# Side-chain substitutions in a nanobody directed at a Streptomyces transcriptional regulator

A surface that mixes charged and nonpolar groups poses a chemical problem: a binder must cover the hydrocarbon while replacing the hydrogen bonds that polar groups give up on leaving water. The target here, a Streptomyces transcriptional regulator or possibly one domain of it, presented such a surface. All structures and binding outcomes below were computed, and none was measured.

Target sequence: MPEAHETSVPHGVGVMMVPPWREGLVVAVLPDVYRDIVEIISDAPGPMQAKQIVPRIGLPTTTGKIEGTRGKLKRLVERGWLDEDTPGQFTLARQGPGRDRANSQ

Starting nanobody: QVQLQESGGGLEQPGGSLRLSCATSGVSFFPNGMGWYRQAPGKQRELVATFRHSVKIEYADFVEGRFTISRDNAKNTVYLQMNGLRPEDTAVYYCHARALLGSGDSYVEYWGQGTQVTVSS

Backbone model:
């Protein structure tokens, strides 16, 4: 990770910050793991589950890794980057990054 | 314990070809990012080509279709086929891997020792 270039980054924060989606934000603002998850889902032909994402981010498909990944997915839903229209199945948020024509059907 | 071993560098003429290989050991699954960077004397290390998300490929603009990255998942090995070599491709080429180990919350980056590619005029 790059060191602080302008001002110090928040010290002591052990939680990666996922900004709420808003118009104009690009995936590059997300922390690396969250960005990878959003990009993987963006490239997918349909909804994805946590167990399908786990190997794509280089993790073994174990219960603990699936649960950890699901937690990240739910945070992305909470922050407006993803939708979970069907439990356990995630897509780009239609009121967020999925508004472009690539995800409109 | 994680090790990256490059091979295949050497001296070539302009327009020539080389194939670089990078094998990993010490991990039980393919890293989610693996590829190649290069560094010429006095310059910063720069991306050449990499796999992202275990399947997606990214090339630097200067590659201009001359290099092709590929992999053998069974061997955790990544290759860089370099065609149309130019003198400005002269650099040390480093294998790079990015993986989520341990807790799975932060990436860990691994670098090889590098292999020299020299393109003479």
């Amino acid at each position: 990770m790059p060191e602080a270039h302008e001002t110090s980054v928040p010290h002591g924060v052990g939680v990666m910050m996922v900004p709420p989606w808003r118009e104009g934000l690009v995936v590059a603002v997300l922390p690396d793991v969250y960005r990878d998850i959003v990009e993987i889902i963006s490239d997918a032909p349909g909804p994805m589950q946590a167990k399908q994402i786990v190997p794509r981010i280089g993790l073994p498909t174990t219960t603990g890794k699936i649960e950890g990944t699901r937690g990240k997915l739910k945070r992305l839903v909470e922050r407006g980057w993803l939708d979970e229209d069907t439990p356990g199945q995630f897509t780009l948020a239609r009121q967020g990054p999925g508004r472009d024509r690539a995800n409109s059907q | 314990q994680v090790q990256l071993q490059e091979s295949g560098g050497g001296l070539e003429q302009p327009g020539g070809s080389l194939r670089l290989s990078c094998a990993t050991s010490g991990v039980s699954f393919f890293p989610n990012g693996m590829g190649w960077y290069r560094q010429a004397p006095g310059k910063q290390r720069e991306l050449v080509a990499t796999f992202r998300h275990s399947v997606k490929i990214e090339y630097a603009d200067f590659v201009e279709g001359r290099f092709t990255i590929s992999r053998d998942n069974a061997k955790n090995t990544v290759y860089l086929q370099m065609n149309g070599l130019r003198p400005e491709d002269t650099a040390v080429y480093y294998c790079h891997a990015r993986a989520l180990l341990g807790s799975g919350d932060s990436y860990v980056e691994y670098w090889g020792q590098g292999t020299q590619v020299t393109v003479s005029s």

Numbering is sequential along each chain and follows no antibody scheme. A script chose the substitutions, applying each set to the running best.

## The site and the starting interface

The target's helices supplied acidic D32, D36, E39 and D43, nonpolar V33, I40 and I57, and basic R35, R56, K65 and K72. Its G58, L59 and P60 lay in a loop. In the starting binder, N32 of CDR1, H53 of CDR2, and R98 and Y107 of CDR3 converged on target D36. Binder R52, K56 and D105 formed salt bridges with target E39, D43 and K72, respectively, while binder L100 rested against target V33, I57 and L59.

## The CDR3 loop

Y107L appeared to leave predicted affinity lower than in the starting design. The binder's tyrosine had lain against target D32, V33 and D36 and hydrogen-bonded to D36. Leucine offers neither a ring nor a hydroxyl, which may explain the decline, although the variant could not be placed reliably on the target.

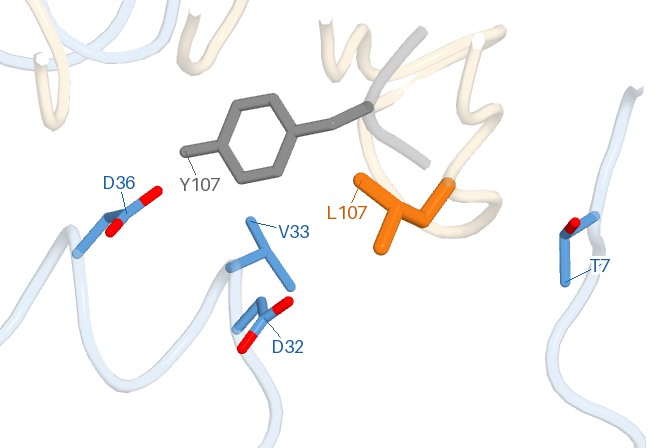
Y107L beside target D32, V33 and D36, with the old side chain gray, the new one orange and target residues blue, as in all close-ups. Dashes in these pictures mark polar contacts in a single prediction; the text follows the consensus of the predictions, so the two can differ.

Given S103D, the model expected diminished binding. The binder's serine had only grazed target K65. An aspartate might in principle pair with that lysine, but no dependable pose emerged, and the slight original contact did not explain the loss.

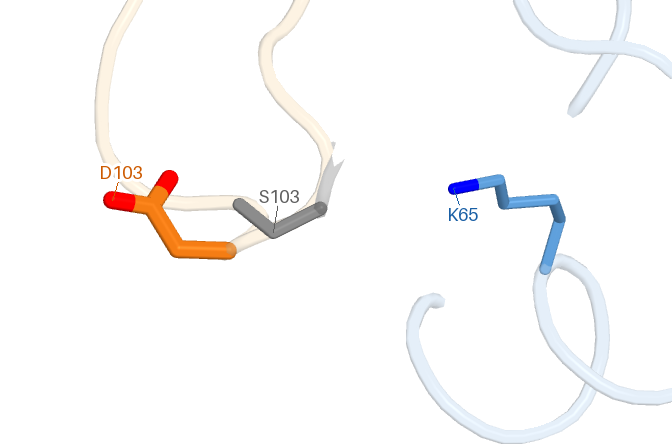
S103D near target K65, with the variant laid onto the earlier design's pose.

G102H/G104P/Y107W registered a predicted regression from the running best. Binder G102 had hydrogen-bonded through its backbone to target K65, and G104 had skimmed target L59, K65 and K72. Replacing both glycines would restrict the loop, while tryptophan would enlarge the group beside target D36. The binding geometry was uncertain, and no single substitution could be blamed.

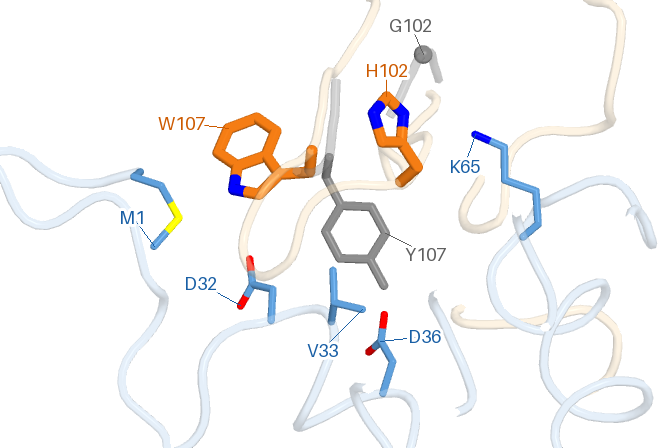
Y107W and G102H with target D32, V33, D36 and K65, the variant laid onto the earlier design's pose.

Y107F seemed to lower predicted affinity and gave no trustworthy pose. Phenylalanine retains the ring but lacks the hydroxyl, suggesting that the hydrogen bond to target D36 mattered in this background. The starting design remained the running best.

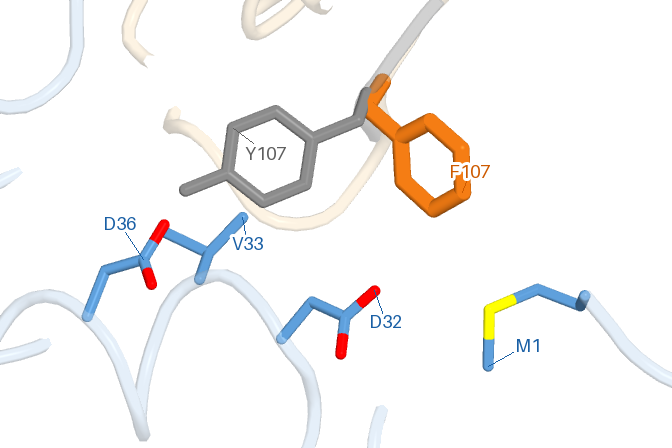
Y107F beside target D32, V33 and D36, with the variant laid onto the earlier design's pose.

## CDR1 and the region around target G58

With F29V, the model expected improved binding, and the variant became the running best. The binder's phenylalanine had made no consistent contact, whereas valine settled against target G58, L59 and P60. A compact, branched side chain probably fitted this uncharged loop more readily than a large ring. Binder S54 also gained a hydrogen bond to the backbone of target R56.

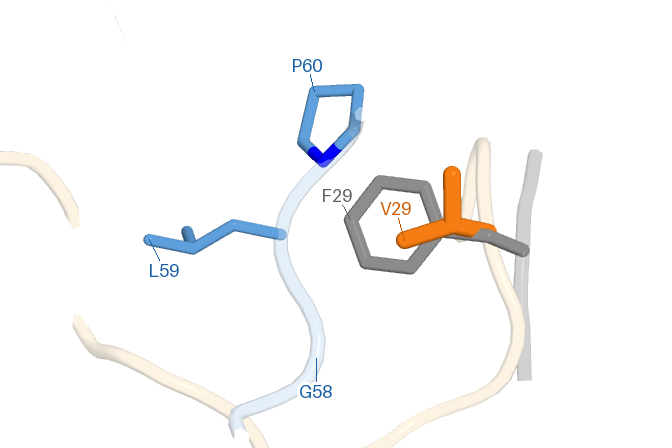
F29V beside target G58, L59 and P60.

N32K marked a large predicted regression and was discarded. The binder's asparagine had hydrogen-bonded to target D36 and the R56 backbone while resting on I57. Lysine complements an acid in charge, but its length may have been unsuitable for so close a fit. No reliable pose was available to test that inference.

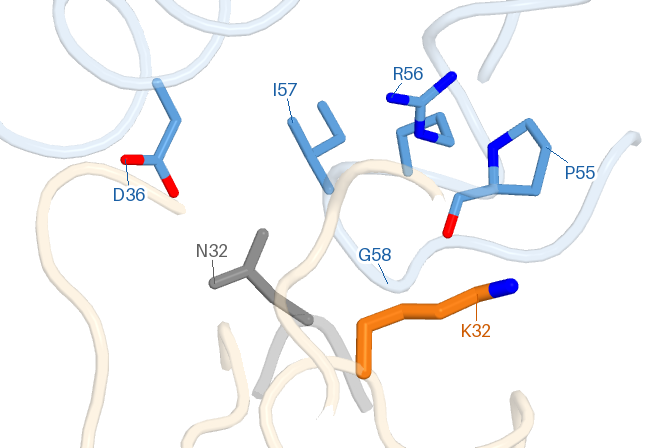
N32K among target D36, R56 and I57, with the variant laid onto the earlier design's pose.

## CDR3 and CDR1 around target D32, V33 and D36

S106R/Y107F appeared to raise predicted affinity, and both substitutions were carried forward. Binder F107 kept the packing against target D32, V33 and D36, lost the hydrogen bond to D36, and gained one from its backbone to D32. Binder R106 only brushed target D32 and V33, much as serine had. Since Y107F had fared worse in the starting design, its effect evidently depended on the surrounding sequence.

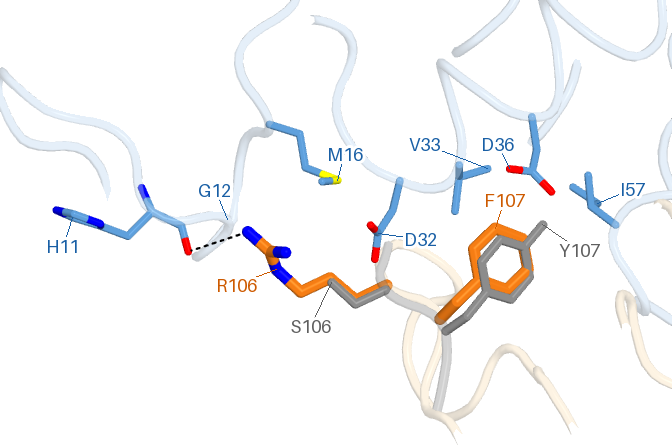
Y107F and S106R near target M16, D32, V33 and D36.

Given the reversion R106S, the model expected greatly diminished binding, with no well-defined pose. This isolated the arginine as important alongside binder F107, and it was retained. Its glancing contacts did not account for the effect, though longer-range attraction to the acidic helix was possible in this background.

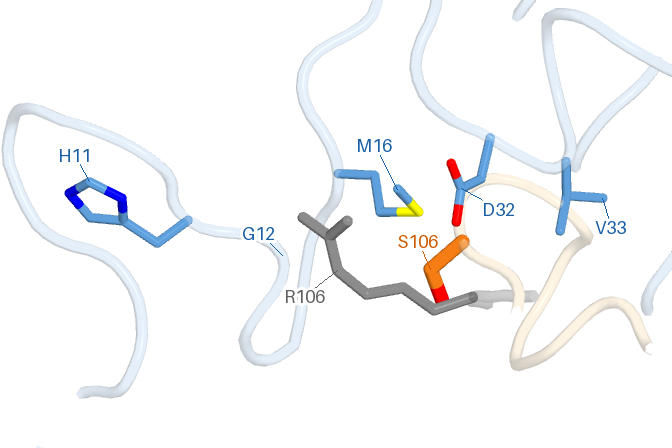
R106S near target M16, D32 and V33, with the variant laid onto the earlier design's pose.

N32Q/R98K/G104K fell far below the running best in predicted binding. Binder Q32 still reached target D36 and I57 but lost the bond to the R56 backbone. Binder K98 scarcely reached D36, where arginine had formed a salt bridge, and K104 lay marginally against target V33 and the like-charged K65 and K72. Binder H53 also lost hydrogen bonds to target E39 and R56, and V29 left G58. The chemically conservative exchanges thus accompanied a broadly loosened interface, though their shares could not be separated from that of G104K.

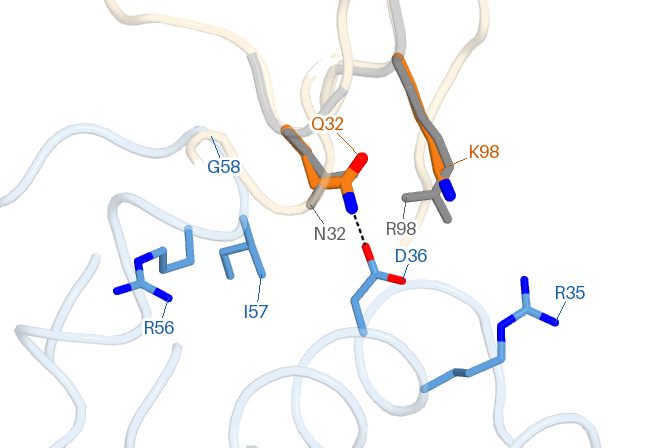
N32Q and R98K with target R35, D36, R56 and I57.

F107L seemed to leave predicted affinity much lower, and the complex could not be modelled with confidence. The binder's ring had covered target D32, V33 and D36. As with Y107L, leucine was probably unable to supply that coverage while the rest of CDR3 stayed unchanged.

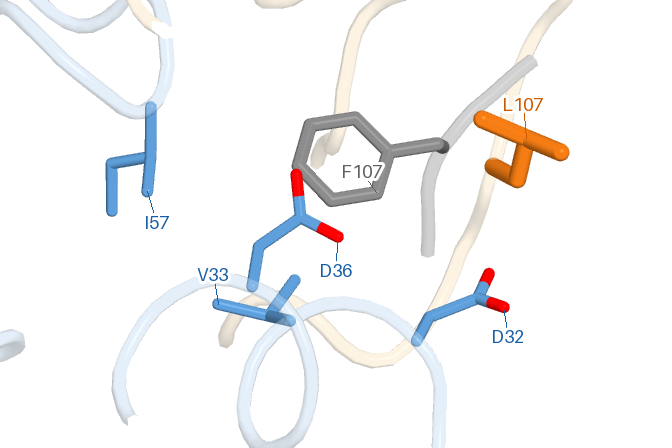
F107L beside target D32, V33 and D36, with the variant laid onto the earlier design's pose.

For V29Y/P31H/G104F, the model expected sharply diminished binding. Binder V29 had fitted against target G58, L59 and P60, whereas P31 and G104 had made only fleeting contacts. Tyrosine restored a large ring where valine had outperformed phenylalanine, but the other bulky replacements could equally have interfered. The pose remained unresolved, and the running best was unchanged.

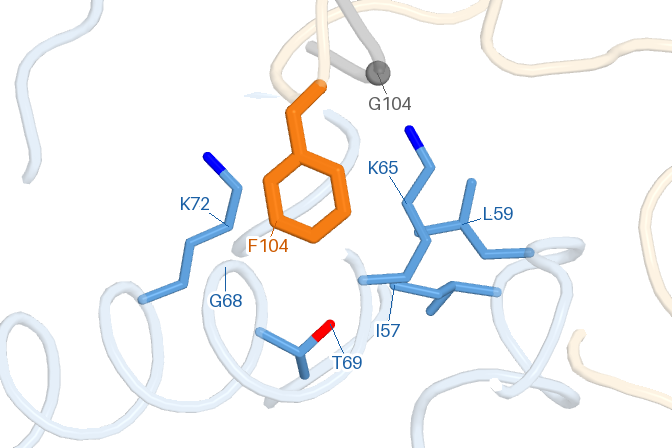
G104F near target L59, K65 and K72.

A99T/L100Y/F107L registered a predicted improvement and became the running best. Binder Y100 gave up the leucine's contact with target L59, but lay against D32, V33, D36 and I57 and hydrogen-bonded to D36 and the backbone of D32 and V33. Binder L107 packed only against D32, and T99 lightly touched target I57 and G58. Elsewhere in the binder, H53 gained a hydrogen bond to target D36 as N32 lost one, and the S103 backbone bonded to target K72.

Y100 appeared to have taken over the aromatic role of position 107, which would explain why leucine was now tolerated there. Its individual contribution was not isolated.

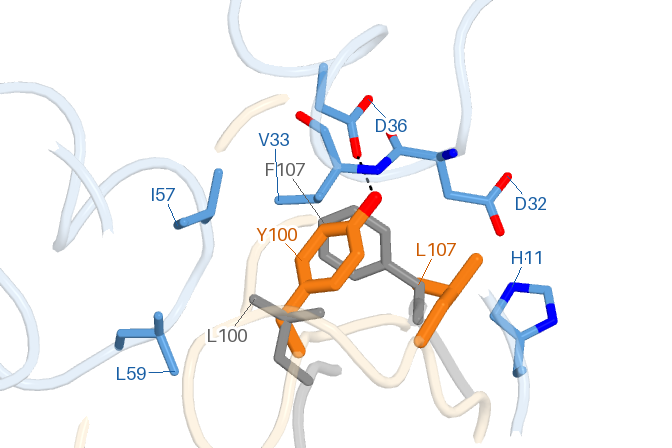
L100Y and F107L with target D32, V33, D36, I57 and L59.

N32S/G104L/L107G appeared to lower predicted affinity and was not kept. Binder S32 still rested on target I57 but no longer bonded to the R56 backbone, and L104 found no stable partner. Binder G107 exchanged packing on target D32 for a backbone hydrogen bond. Binder D105 gained a backbone bond to target V33, while S103 lost its bond to K72. The new bonds apparently did not offset the combined losses.

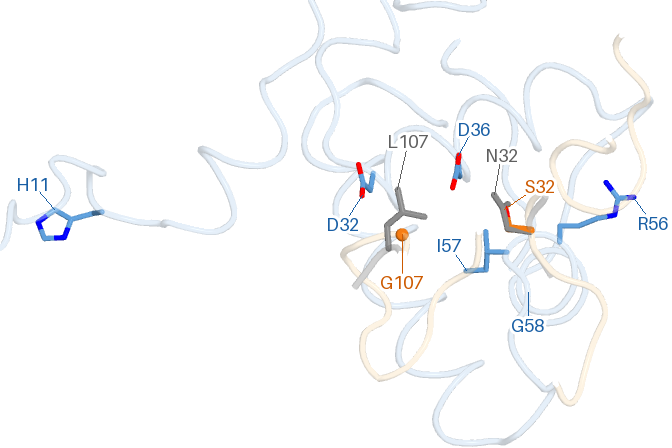
N32S and L107G with target D32, R56 and I57.

## CDR2 and its CDR3 neighbours

Given R52K/S54R, the model expected diminished binding. Binder R52 had by then no persistent contact, and lysine restored a salt bridge to target E39. However, binder R54 lay against the like-charged target R56 without the serine's hydrogen bonds to the P55 and R56 backbone. Binder N32 switched its bond from R56 to D36, H53 lost its bond to E39, and V55 left R56. The added salt bridge seemed insufficient compensation, and neither substitution was retained.

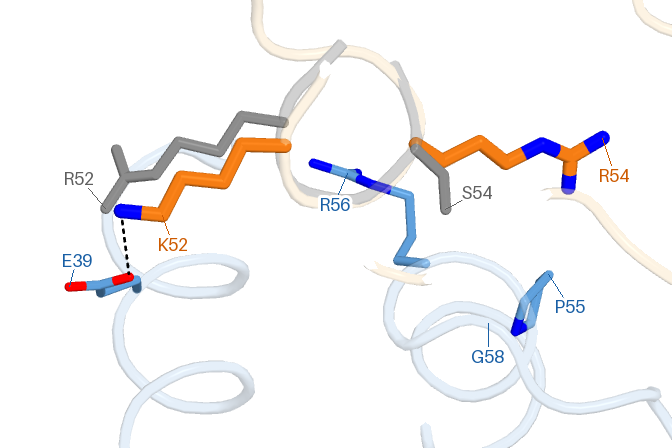
S54R and R52K with target E39, P55 and R56.

S54D/R98Y/G102E produced a large predicted regression without a credible pose. Aspartate lacks the donor hydroxyl with which binder S54 could bond to the target backbone. Tyrosine could not reproduce the salt bridge from binder R98 to target D36, although it removed a positive charge near target R35. Glutamate replaced the binder glycine whose backbone had bonded to target K65. Any of these might have contributed.

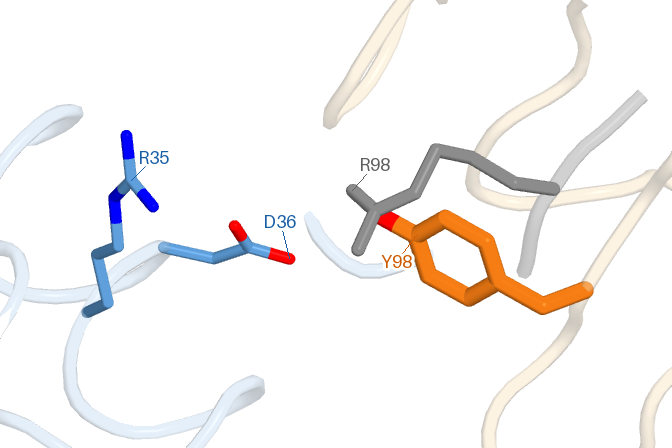
R98Y near target R35 and D36.

S54G/T99V seemed to leave predicted affinity far lower. Both substitutions removed a hydroxyl. Binder G54 lost the bonds to target P55 and R56, only grazing I40 and R56, and V99 lost the threonine's light contact with target I57 and G58. The binder shifted: V29 left the target loop, P31 moved onto target R56 and G58, and R52 approached the like-charged target R35. Either hydroxyl may have helped to maintain the earlier orientation.

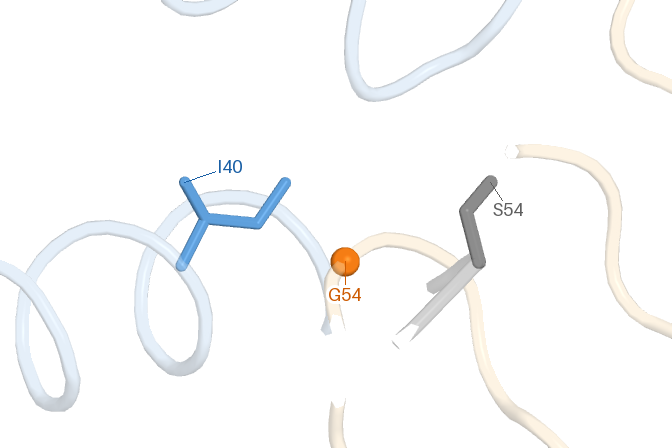
S54G near target I40, with the old binder laid onto the new pose.

## The flanks of CDR3

With T99K, the model expected greatly diminished binding. The lysine made no lasting contact, and the binder again shifted, pulling V29 off target G58, L59 and P60. Binder R52 formed a salt bridge with target D36 but also pressed against R35. Despite its slight direct contact, position 99 apparently influenced how the binder sat, perhaps by supporting the shape of CDR3.

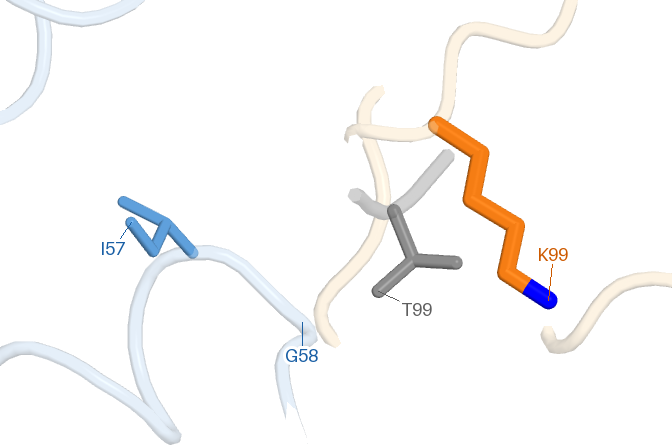
T99K near target I57 and G58.

D105N/R106Q showed essentially no predicted change from the running best, which was retained. Binder D105 had merely brushed target M16, whereas asparagine hydrogen-bonded to target K72. Neither arginine nor glutamine at binder position 106 held a regular contact. The arginine that had mattered alongside F107 seemed replaceable here, although compensation by N105 could not be excluded.

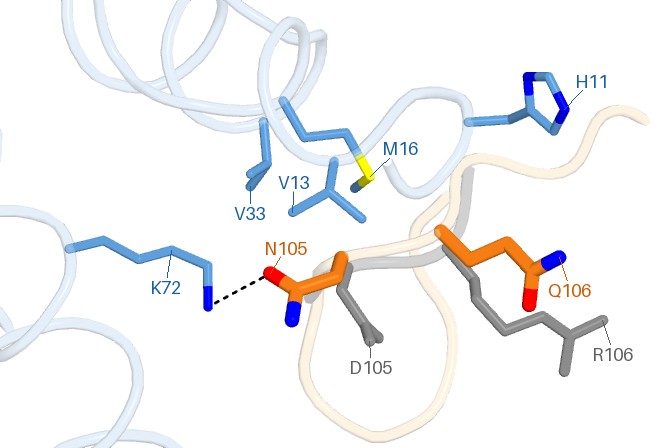
D105N and R106Q near target M16, V33 and K72.

## The complete interface

The overall best design arose from the A99T/L100Y/F107L variant and differed from the start by F29V/A99T/L100Y/S106R/Y107L. It was predicted to bind far better than the starting nanobody, with a confidently modelled interface.

Final sequence: QVQLQESGGGLEQPGGSLRLSCATSGVSVFPNGMGWYRQAPGKQRELVATFRHSVKIEYADFVEGRFTISRDNAKNTVYLQMNGLRPEDTAVYYCHARTYLGSGDRLVEYWGQGTQVTVSS

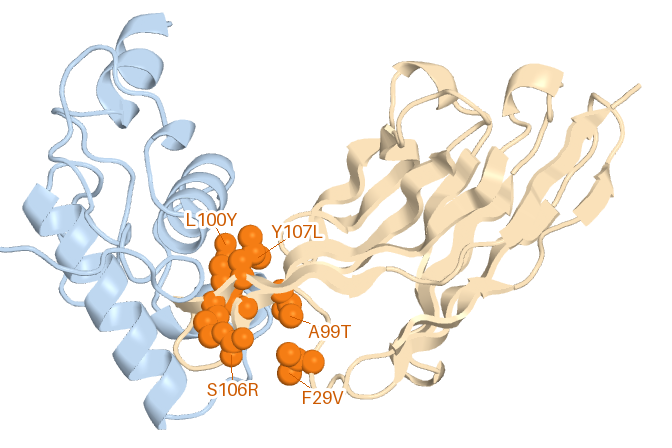
The whole final complex, with the target pale blue, the binder pale orange and side chains that differ from the start as orange spheres.

The predictions favored an aromatic side chain over target D32, V33 and D36, supplied finally by binder Y100, whose hydroxyl could also satisfy nearby polar groups. Leucine at binder position 107 was favored only in the company of Y100 and T99. A compact nonpolar residue, binder V29, suited the target's G58–P60 loop.

The favored designs also kept short polar side chains at binder positions 32 and 54, asparagine and serine, to bond to the target backbone at P55 and R56. Along the acidic helix, binder H53 engaged target D36, E39 and I40, while R98 and K56 paired with D36 and D43. The backbone of binder G102 and S103 met target K65 and K72.

The predictions argued against lysine at binder positions 32 and 99, aspartate at 103, a large ring at 29, and removal of the ring at 107 without another to cover that surface. Replacing S54, R98, G102 or G104 was also disfavored, although only in combined variants. Overall, the modelled target preferred closely fitted side chains and satisfied backbone groups to additional charge alone.